The target was a nuclear transport factor 2 family protein from Brevundimonas.

Target sequence: MIAAALISALTVCEPGAVARTAAEAVDAFMAAYNARDLAAAEAVISPGARIGLGAGLQMTGADLIGNYRTHIFLTEPAYVMRPLQQLAVGDTVAQTEAFTGGPQGTFTGLTVYRVKDGCIVEMSVNT

Starting antibody Fv, numbered sequentially along each chain: VH: EVQLQQSGAELVRPGALVKLSCKASGFTITDRPIHWVKQRPEQGLEWIGRIIAEDGKTIYDPKFQGKASITADTSSNTAYLQLSSLTSEDTAVYYCARNLKGFPFILFDYWGQGTSVTVSS VL: DIQMTQSPASLSVSVGETVTITCRASENIYKLLAWYQQKQGKSPQLLVYAASNLADGVPSRFSGSGSGTQYSLKINSLQSEDFGNYYCQHGLARPPITFGGGTKLEIK

The predicted pose of the binder on its target:
Amino acid sequence: MIAAALISALTVCEPGAVARTAAEAVDAFMAAYNARDLAAAEAVISPGARIGLGAGLQMTGADLIGNYRTHIFLTEPAYVMRPLQQLAVGDTVAQTEAFTGGPQGTFTGLTVYRVKDGCIVEMSVNT
Amino acid sequence: EVQLQQSGAELVRPGALVKLSCKASGFTITDRPIHWVKQRPEQGLEWIGRIIAEDGKTIYDPKFQGKASITADTSSNTAYLQLSSLTSEDTAVYYCARNLKGFPFILFDYWGQGTSVTVSS
Amino acid sequence: DIQMTQSPASLSVSVGETVTITCRASENIYKLLAWYQQKQGKSPQLLVYAASNLADGVPSRFSGSGSGTQYSLKINSLQSEDFGNYYCQHGLARPPITFGGGTKLEIK
Repeated sequence: MIAAALISALTVCEPGAVARTAAEAVDAFMAAYNARDLAAAEAVISPGARIGLGAGLQMTGADLIGNYRTHIFLTEPAYVMRPLQQLAVGDTVAQTEAFTGGPQGTFTGLTVYRVKDGCIVEMSVNT
Repeated sequence: EVQLQQSGAELVRPGALVKLSCKASGFTITDRPIHWVKQRPEQGLEWIGRIIAEDGKTIYDPKFQGKASITADTSSNTAYLQLSSLTSEDTAVYYCARNLKGFPFILFDYWGQGTSVTVSS
Repeated sequence: DIQMTQSPASLSVSVGETVTITCRASENIYKLLAWYQQKQGKSPQLLVYAASNLADGVPSRFSGSGSGTQYSLKINSLQSEDFGNYYCQHGLARPPITFGGGTKLEIK
């Protein structure tokens, strides 16, 4: 039935639903984060994604989206994530990012993303 | 070795003002937010606020707005907590604490030894 | 504000026993939880961060667990140096930061 495909396109990232490169998926994530666009973030992060946020913290993509909904997207409007340098090889994107305006002040991190069929399936933040 | 060395005990009168210090060694205070925490007997731990020394920006628990003022001096690697219009409710031990490194977490990996403030008439 | 409800408030136990302290958050905190130990007359010290990671130098008889709104600190084979107060704290970047009410662990 066609209804399931329409529902999926509105709320979750499905591999292959959007034709894009790994770099384009990461760029879409940056744009969604900075726009506080929860639906756009859900459309690029797999709910089962493995997310490592440093300091031993591990969560799923669904948990990350929930954290955005209830916490991060409620912070000061100036809290932004700015991509600095990006390197992409196949399904892997390494990107340095500057975080500014947030509760910990300015800092830079290195994030390694894995993208499968247009969806972020792994994210490892290193600071 | 990381240390947060706090200033000595204070015995003060109601209505007075006190400024407590927290000197960091083993790291630079511009690298980590510095937080202040109040502890009264039977009241547990209360977060007061924090400073990002790099730009001087602060956030406070609303309960401490107008009571507490947090500052930092990067040249001396020291954070300060000023408490004004002191009352008996301000009698407590005050701790500074360093934010755990990493991401947007507010967890404290090192604490100062505490400064006792006693407000008596 | 996120409320952290800690239980029990006090516990009287003997050396060698196993203790479990619980902490409930009023909303999902996504494993952003710390446990602190505070011995009499001392400052708090980090025991556990990110719900289950032991801070450096913390003995393996301590363990943390939990997710969502429910978290626990377990102390196996309690030692005499473990008596004191224990506090949980949420680590979300949404002030104010709040602590549990504390658990006083006393020797029986």

Nothing was measured experimentally; all structures and binding effects are computed predictions.

The first design paired heavy-chain P33L with light-chain L92F. The proline had rested against target Q104, and the leucine against target H71. With both in place, the binder was predicted to underperform the running best, still the starting antibody. Those contacts survived and F92 added target N67, so the contacts did not explain the decline.

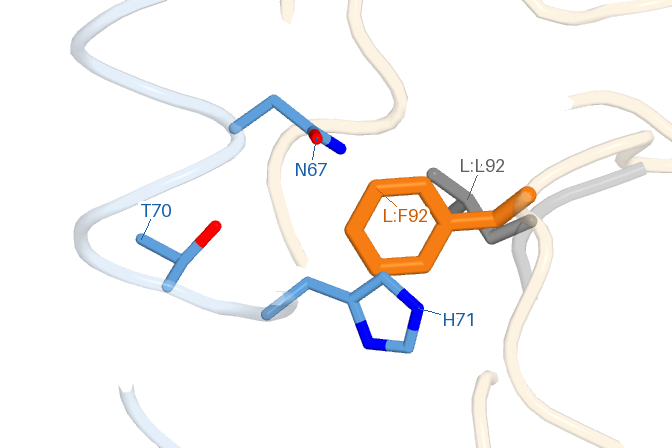
Light-chain L92F near target N67, T70 and H71, with the old side chain gray, the new one orange and target residues blue. In every panel, a dashed line is a polar contact in that particular model; a bond that most other predictions lack is treated as absent in the text.

The second design combined heavy-chain P33D and F103H with light-chain N53I and L92I. In that order, the old residues had met target Q104, lain against L53, F99 and F107, grazed A55 and G56, and touched H71. With these installed, the binder was expected to prove far inferior. No reliable pose emerged; making heavy-chain 33 and 103 polar together may have cost nonpolar contact.

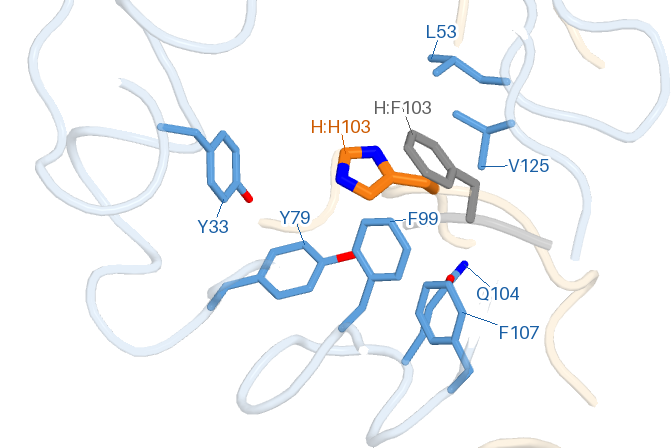
Heavy-chain F103H near target L53, F99 and F107.

Light-chain N28R and K31L replaced residues that had only brushed the target, at H71 and at L57 and Q58 respectively. Predicted affinity declined from the running best. R28 formed a salt bridge with target D63 and L31 settled against target L57, apparent gains that left the result unexplained.

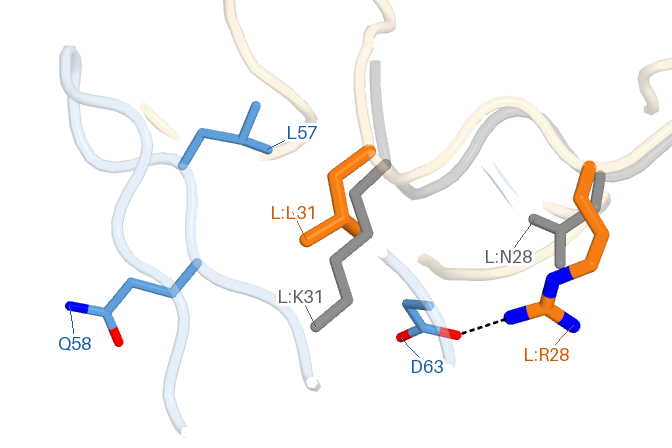
Light-chain K31L and N28R near target L57, Q58 and D63.

Heavy-chain E54S came with light-chain Y49R. The glutamate had skimmed target T106, and the framework tyrosine had leaned on target A55. In terms of predicted binding, the pair made the binder superior, and it became the running best. R49 kept the A55 contact and hydrogen-bonded to its backbone, while S54 made no lasting contact. Arginine's long donor side chain plausibly suited that loop, though neither swap was tried alone.

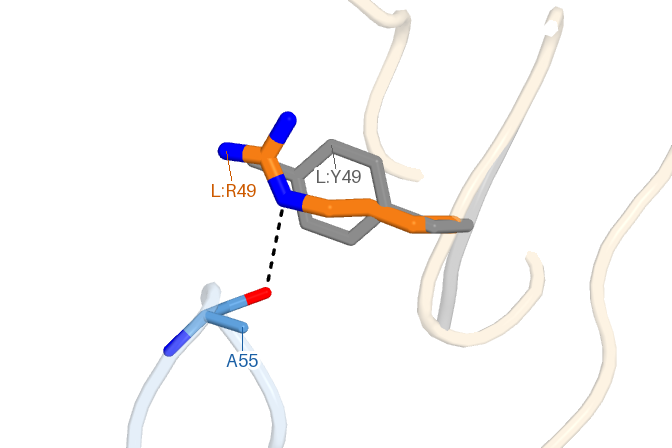
Light-chain Y49R beside target A55.

The fifth design combined heavy-chain I52V and G102F with light-chain N28D and L92H. I52 had contacted target Q104 and G105, G102 had grazed T127, N28's backbone had bonded to H71, and L92 had touched H71. There was reason to expect weaker binding. F102 covered target L53 to A55 and L57, and H92 bonded to target T70. However, V52 loosened, D28 disengaged and light-chain Y30 lost its own T70 bond, losses that perhaps outweighed the gains.

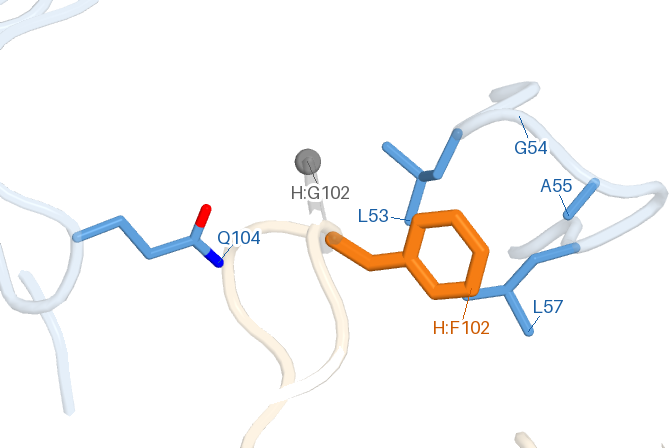
Heavy-chain G102F near target L53, A55 and L57, with the old binder laid onto the new pose.

Heavy-chain F103H and P104Q altered CDR-H3. In the running best, the phenylalanine had only skimmed target Q104 and T127, and the proline L53 and Q104. Checked in silico, the pair looked like a wash. H103 nestled among target L53, F99 and V125 and hydrogen-bonded to Y79, while the new glutamine bonded to target N67. Lost light-chain contacts with target H71 may have offset this. Histidine at 103 was thus tolerable here.

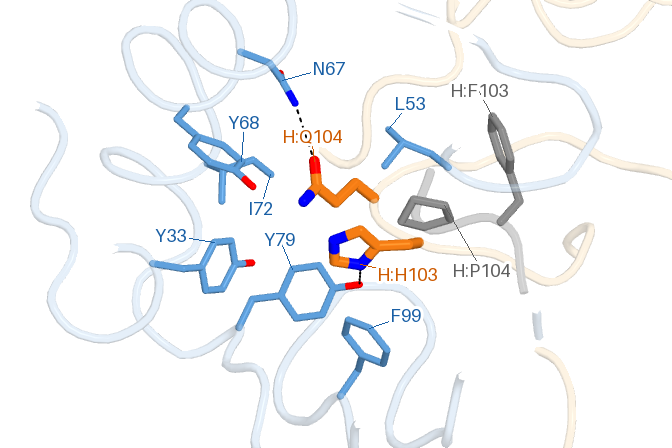
Heavy-chain F103H and P104Q near target N67, Y79 and F99, with the old binder laid onto the new pose.

Heavy-chain F105Y accompanied light-chain L92V. F105 had lain against target L53 and L57, its backbone bonded to Q104, and L92 had touched target H71. With both in place, the binder was predicted to outperform the running best and replaced it. Y105 traded L53 for A55 and kept the rest, while V92 still met H71. Such modest changes offered no clear explanation.

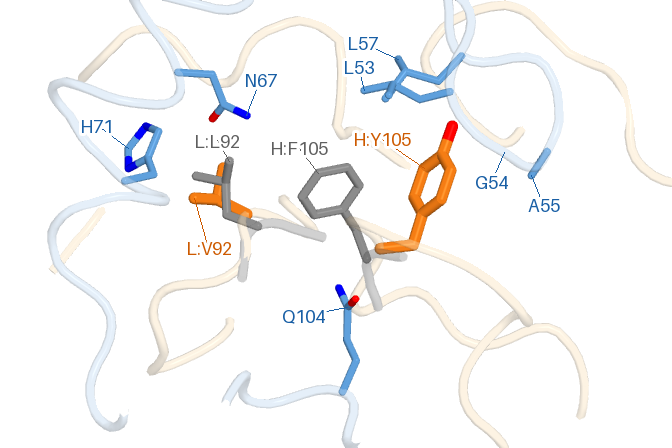
Heavy-chain F105Y and light-chain L92V near target A55, L57, H71 and Q104.

The eighth design introduced heavy-chain G102N and P104F. The glycine had brushed target Q104 and T127; the proline had touched target L53 and bonded to Q104 through its backbone. With these installed, the binder was expected to prove equivalent, and neither was kept. N102 hydrogen-bonded to the target L53 backbone, and F104 reached target L53, F99 and V125. Losing proline's rigidity may have cancelled the added burial.

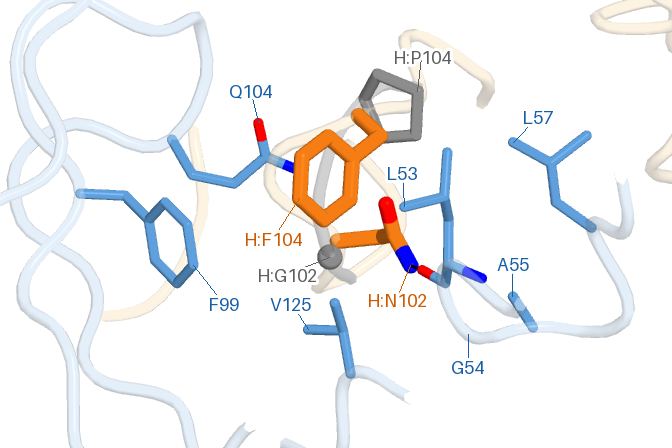
Heavy-chain P104F and G102N near target L53, F99 and V125.

Heavy-chain P104G removed that same proline, alongside light-chain A93L, where alanine had touched target Y79. Computed affinity fell below the running best. L93 reached target I72, P103 and Q104, while G104 retained only the backbone bond. Glycine probably left target L53 less covered and the loop more flexible.

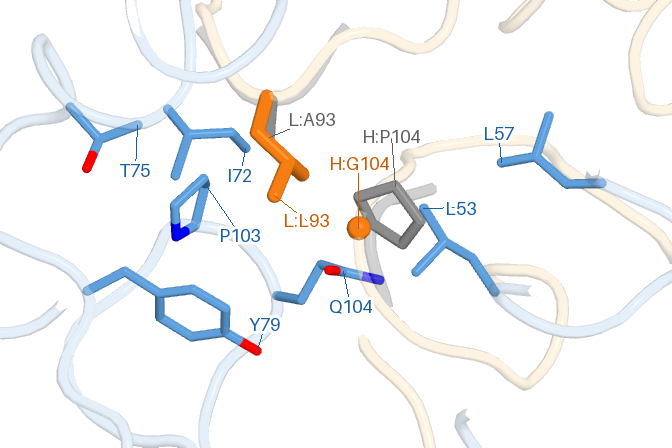
Light-chain A93L and heavy-chain P104G near target L53, I72, P103 and Q104.

The tenth design combined heavy-chain P33S, F103D and I106K with light-chain L32F. The old residues had contacted, respectively, target Q104; Y79 and F107; P103 and Q104; and L57. For binding the target, the swaps were predicted to make the binder far inferior. The complex could not be placed reliably. Charges at formerly hydrophobic contacts were a plausible cause, since burying them means shedding water.

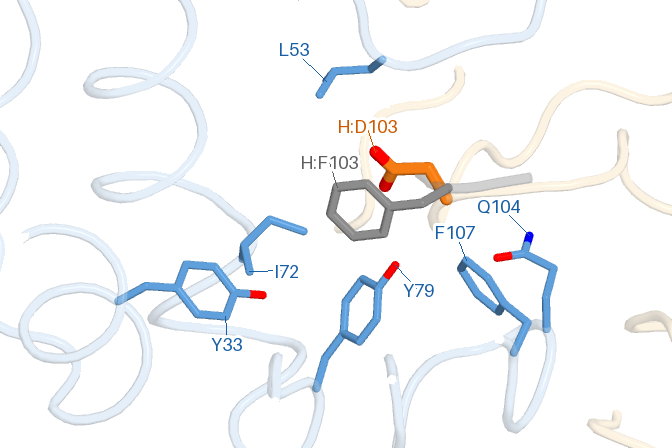
Heavy-chain F103D near target Y79 and F107.

Heavy-chain G102N and P104F returned, now with heavy-chain R32I and light-chain A93M. G102 had grazed target Q104 and T127, P104 had met L53 and Q104, A93 had touched Y79, and R32 had lacked a steady partner. There was reason to expect stronger binding, and this became the running best. N102 bonded to the target L53 and G54 backbone, and F104 sat among target L53, F99, F107 and V125. M93 spanned target I72, Y79, P103 and Q104, its backbone bonding to T75. Since the returning pair had been neutral, the gain apparently required R32I, A93M or both. Flexible methionine was the likelier contributor, as I32 remained uninvolved.

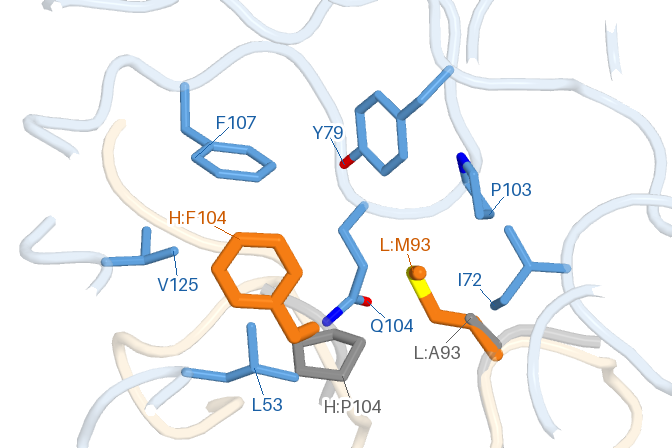
Light-chain A93M and heavy-chain P104F near target L53, I72, Y79 and F107.

Heavy-chain Y105F was paired with light-chain N53H. Y105 had contacted target L57 and Q104, and N53 target G56. In silico, this looked like no change in binding. Both replacements kept those contacts and F105 added target A55, though light-chain Y30 lost its bond to target T70 and light-chain L32 left target M59. The hydroxyl at 105 seemed dispensable.

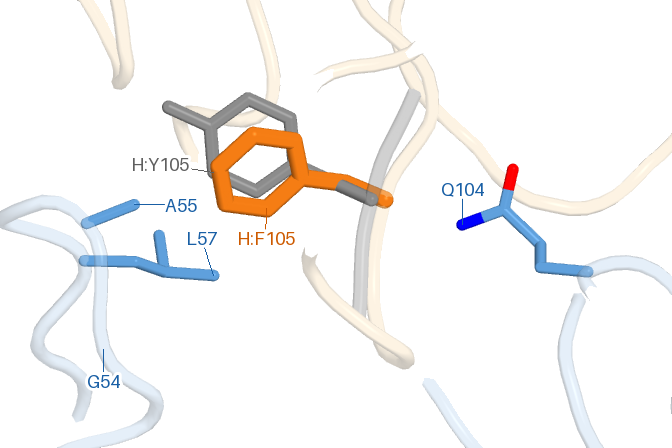
Heavy-chain Y105F near target A55, L57 and Q104.

Heavy-chain F104Y joined light-chain E27H, L32T and V92Q. F104 had occupied the hydrophobic patch around target F99, L32 had met target L57 and M59, and E27 and V92 had touched target H71. With these in place, the binder was predicted to match the running best. Y104 kept only target L53, T32 only L57, and H27 loosened. New hydrogen bonds, including Q92 to target N67 and heavy-chain Y105 to the target A55 backbone, may have compensated.

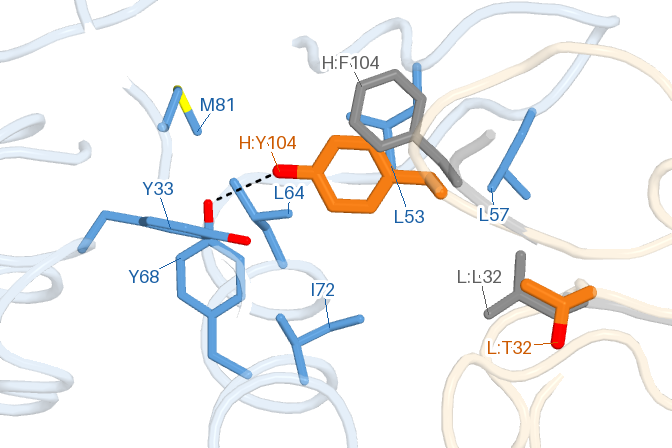
Heavy-chain F104Y and light-chain L32T near target L53, L57 and Y68.

Heavy-chain F104P came with light-chain I29F. F104 had contacted target L53, F99, F107 and V125, while I29 had brushed target H71. With both installed, the binder was expected to prove inferior. P104 retained only F107, F29 had no stable partner, and heavy-chain N102 lost its bonds to target L53 and G54. Proline probably filled this site less well in the remodelled loop, although I29F could have shared the blame.

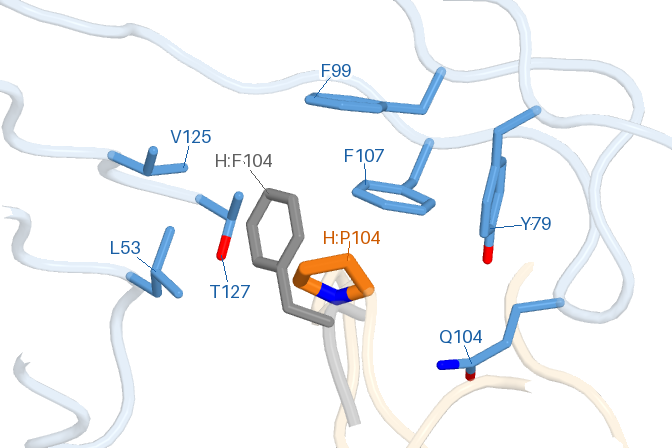
Heavy-chain F104P near target L53, F99, F107 and V125.

The overall best was the eleventh design, predicted to bind far better than the start. It carried heavy-chain R32I, E54S, G102N, P104F and F105Y with light-chain Y49R, L92V and A93M.

Its sequence: VH: EVQLQQSGAELVRPGALVKLSCKASGFTITDIPIHWVKQRPEQGLEWIGRIIASDGKTIYDPKFQGKASITADTSSNTAYLQLSSLTSEDTAVYYCARNLKNFFYILFDYWGQGTSVTVSS VL: DIQMTQSPASLSVSVGETVTITCRASENIYKLLAWYQQKQGKSPQLLVRAASNLADGVPSRFSGSGSGTQYSLKINSLQSEDFGNYYCQHGVMRPPITFGGGTKLEIK

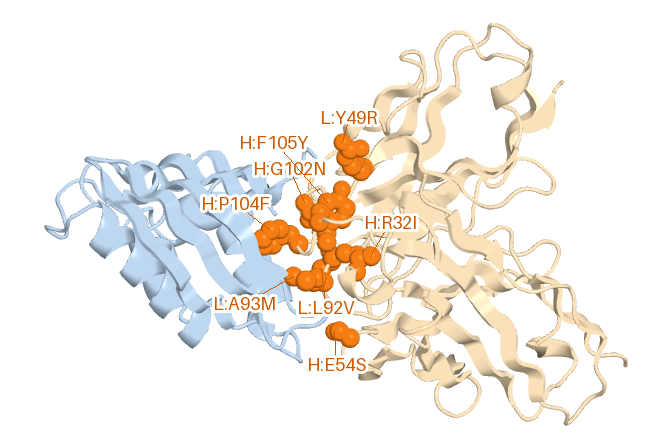
The whole final complex, target pale blue and binder pale orange, with side chains that differ from the start as orange spheres.

The predictions favored an aromatic CDR-H3: phenylalanines at heavy-chain 103 and 104 against the hydrophobic target patch of L53, F99, F107 and V125, and tyrosine or phenylalanine at 105 over target L57. Hydrogen-bond donors at heavy-chain 102 and light-chain 49 suited the target backbone from L53 to A55. Heavy-chain P33, I52 and I106 supplied nonpolar contact with target Q104. On the light chain, the favored arrangement had Y30 and R94 along the target helix around T70 and H71, valine at 92, and methionine at 93 reaching target I72 and Y79.

The predictions disfavored designs that charged heavy-chain 103 and 106, replaced heavy-chain P33 or light-chain N28, or put glycine at heavy-chain 104. Because swaps always came in groups, these preferences were inferences, and added contacts alone did not reliably signal better predicted binding.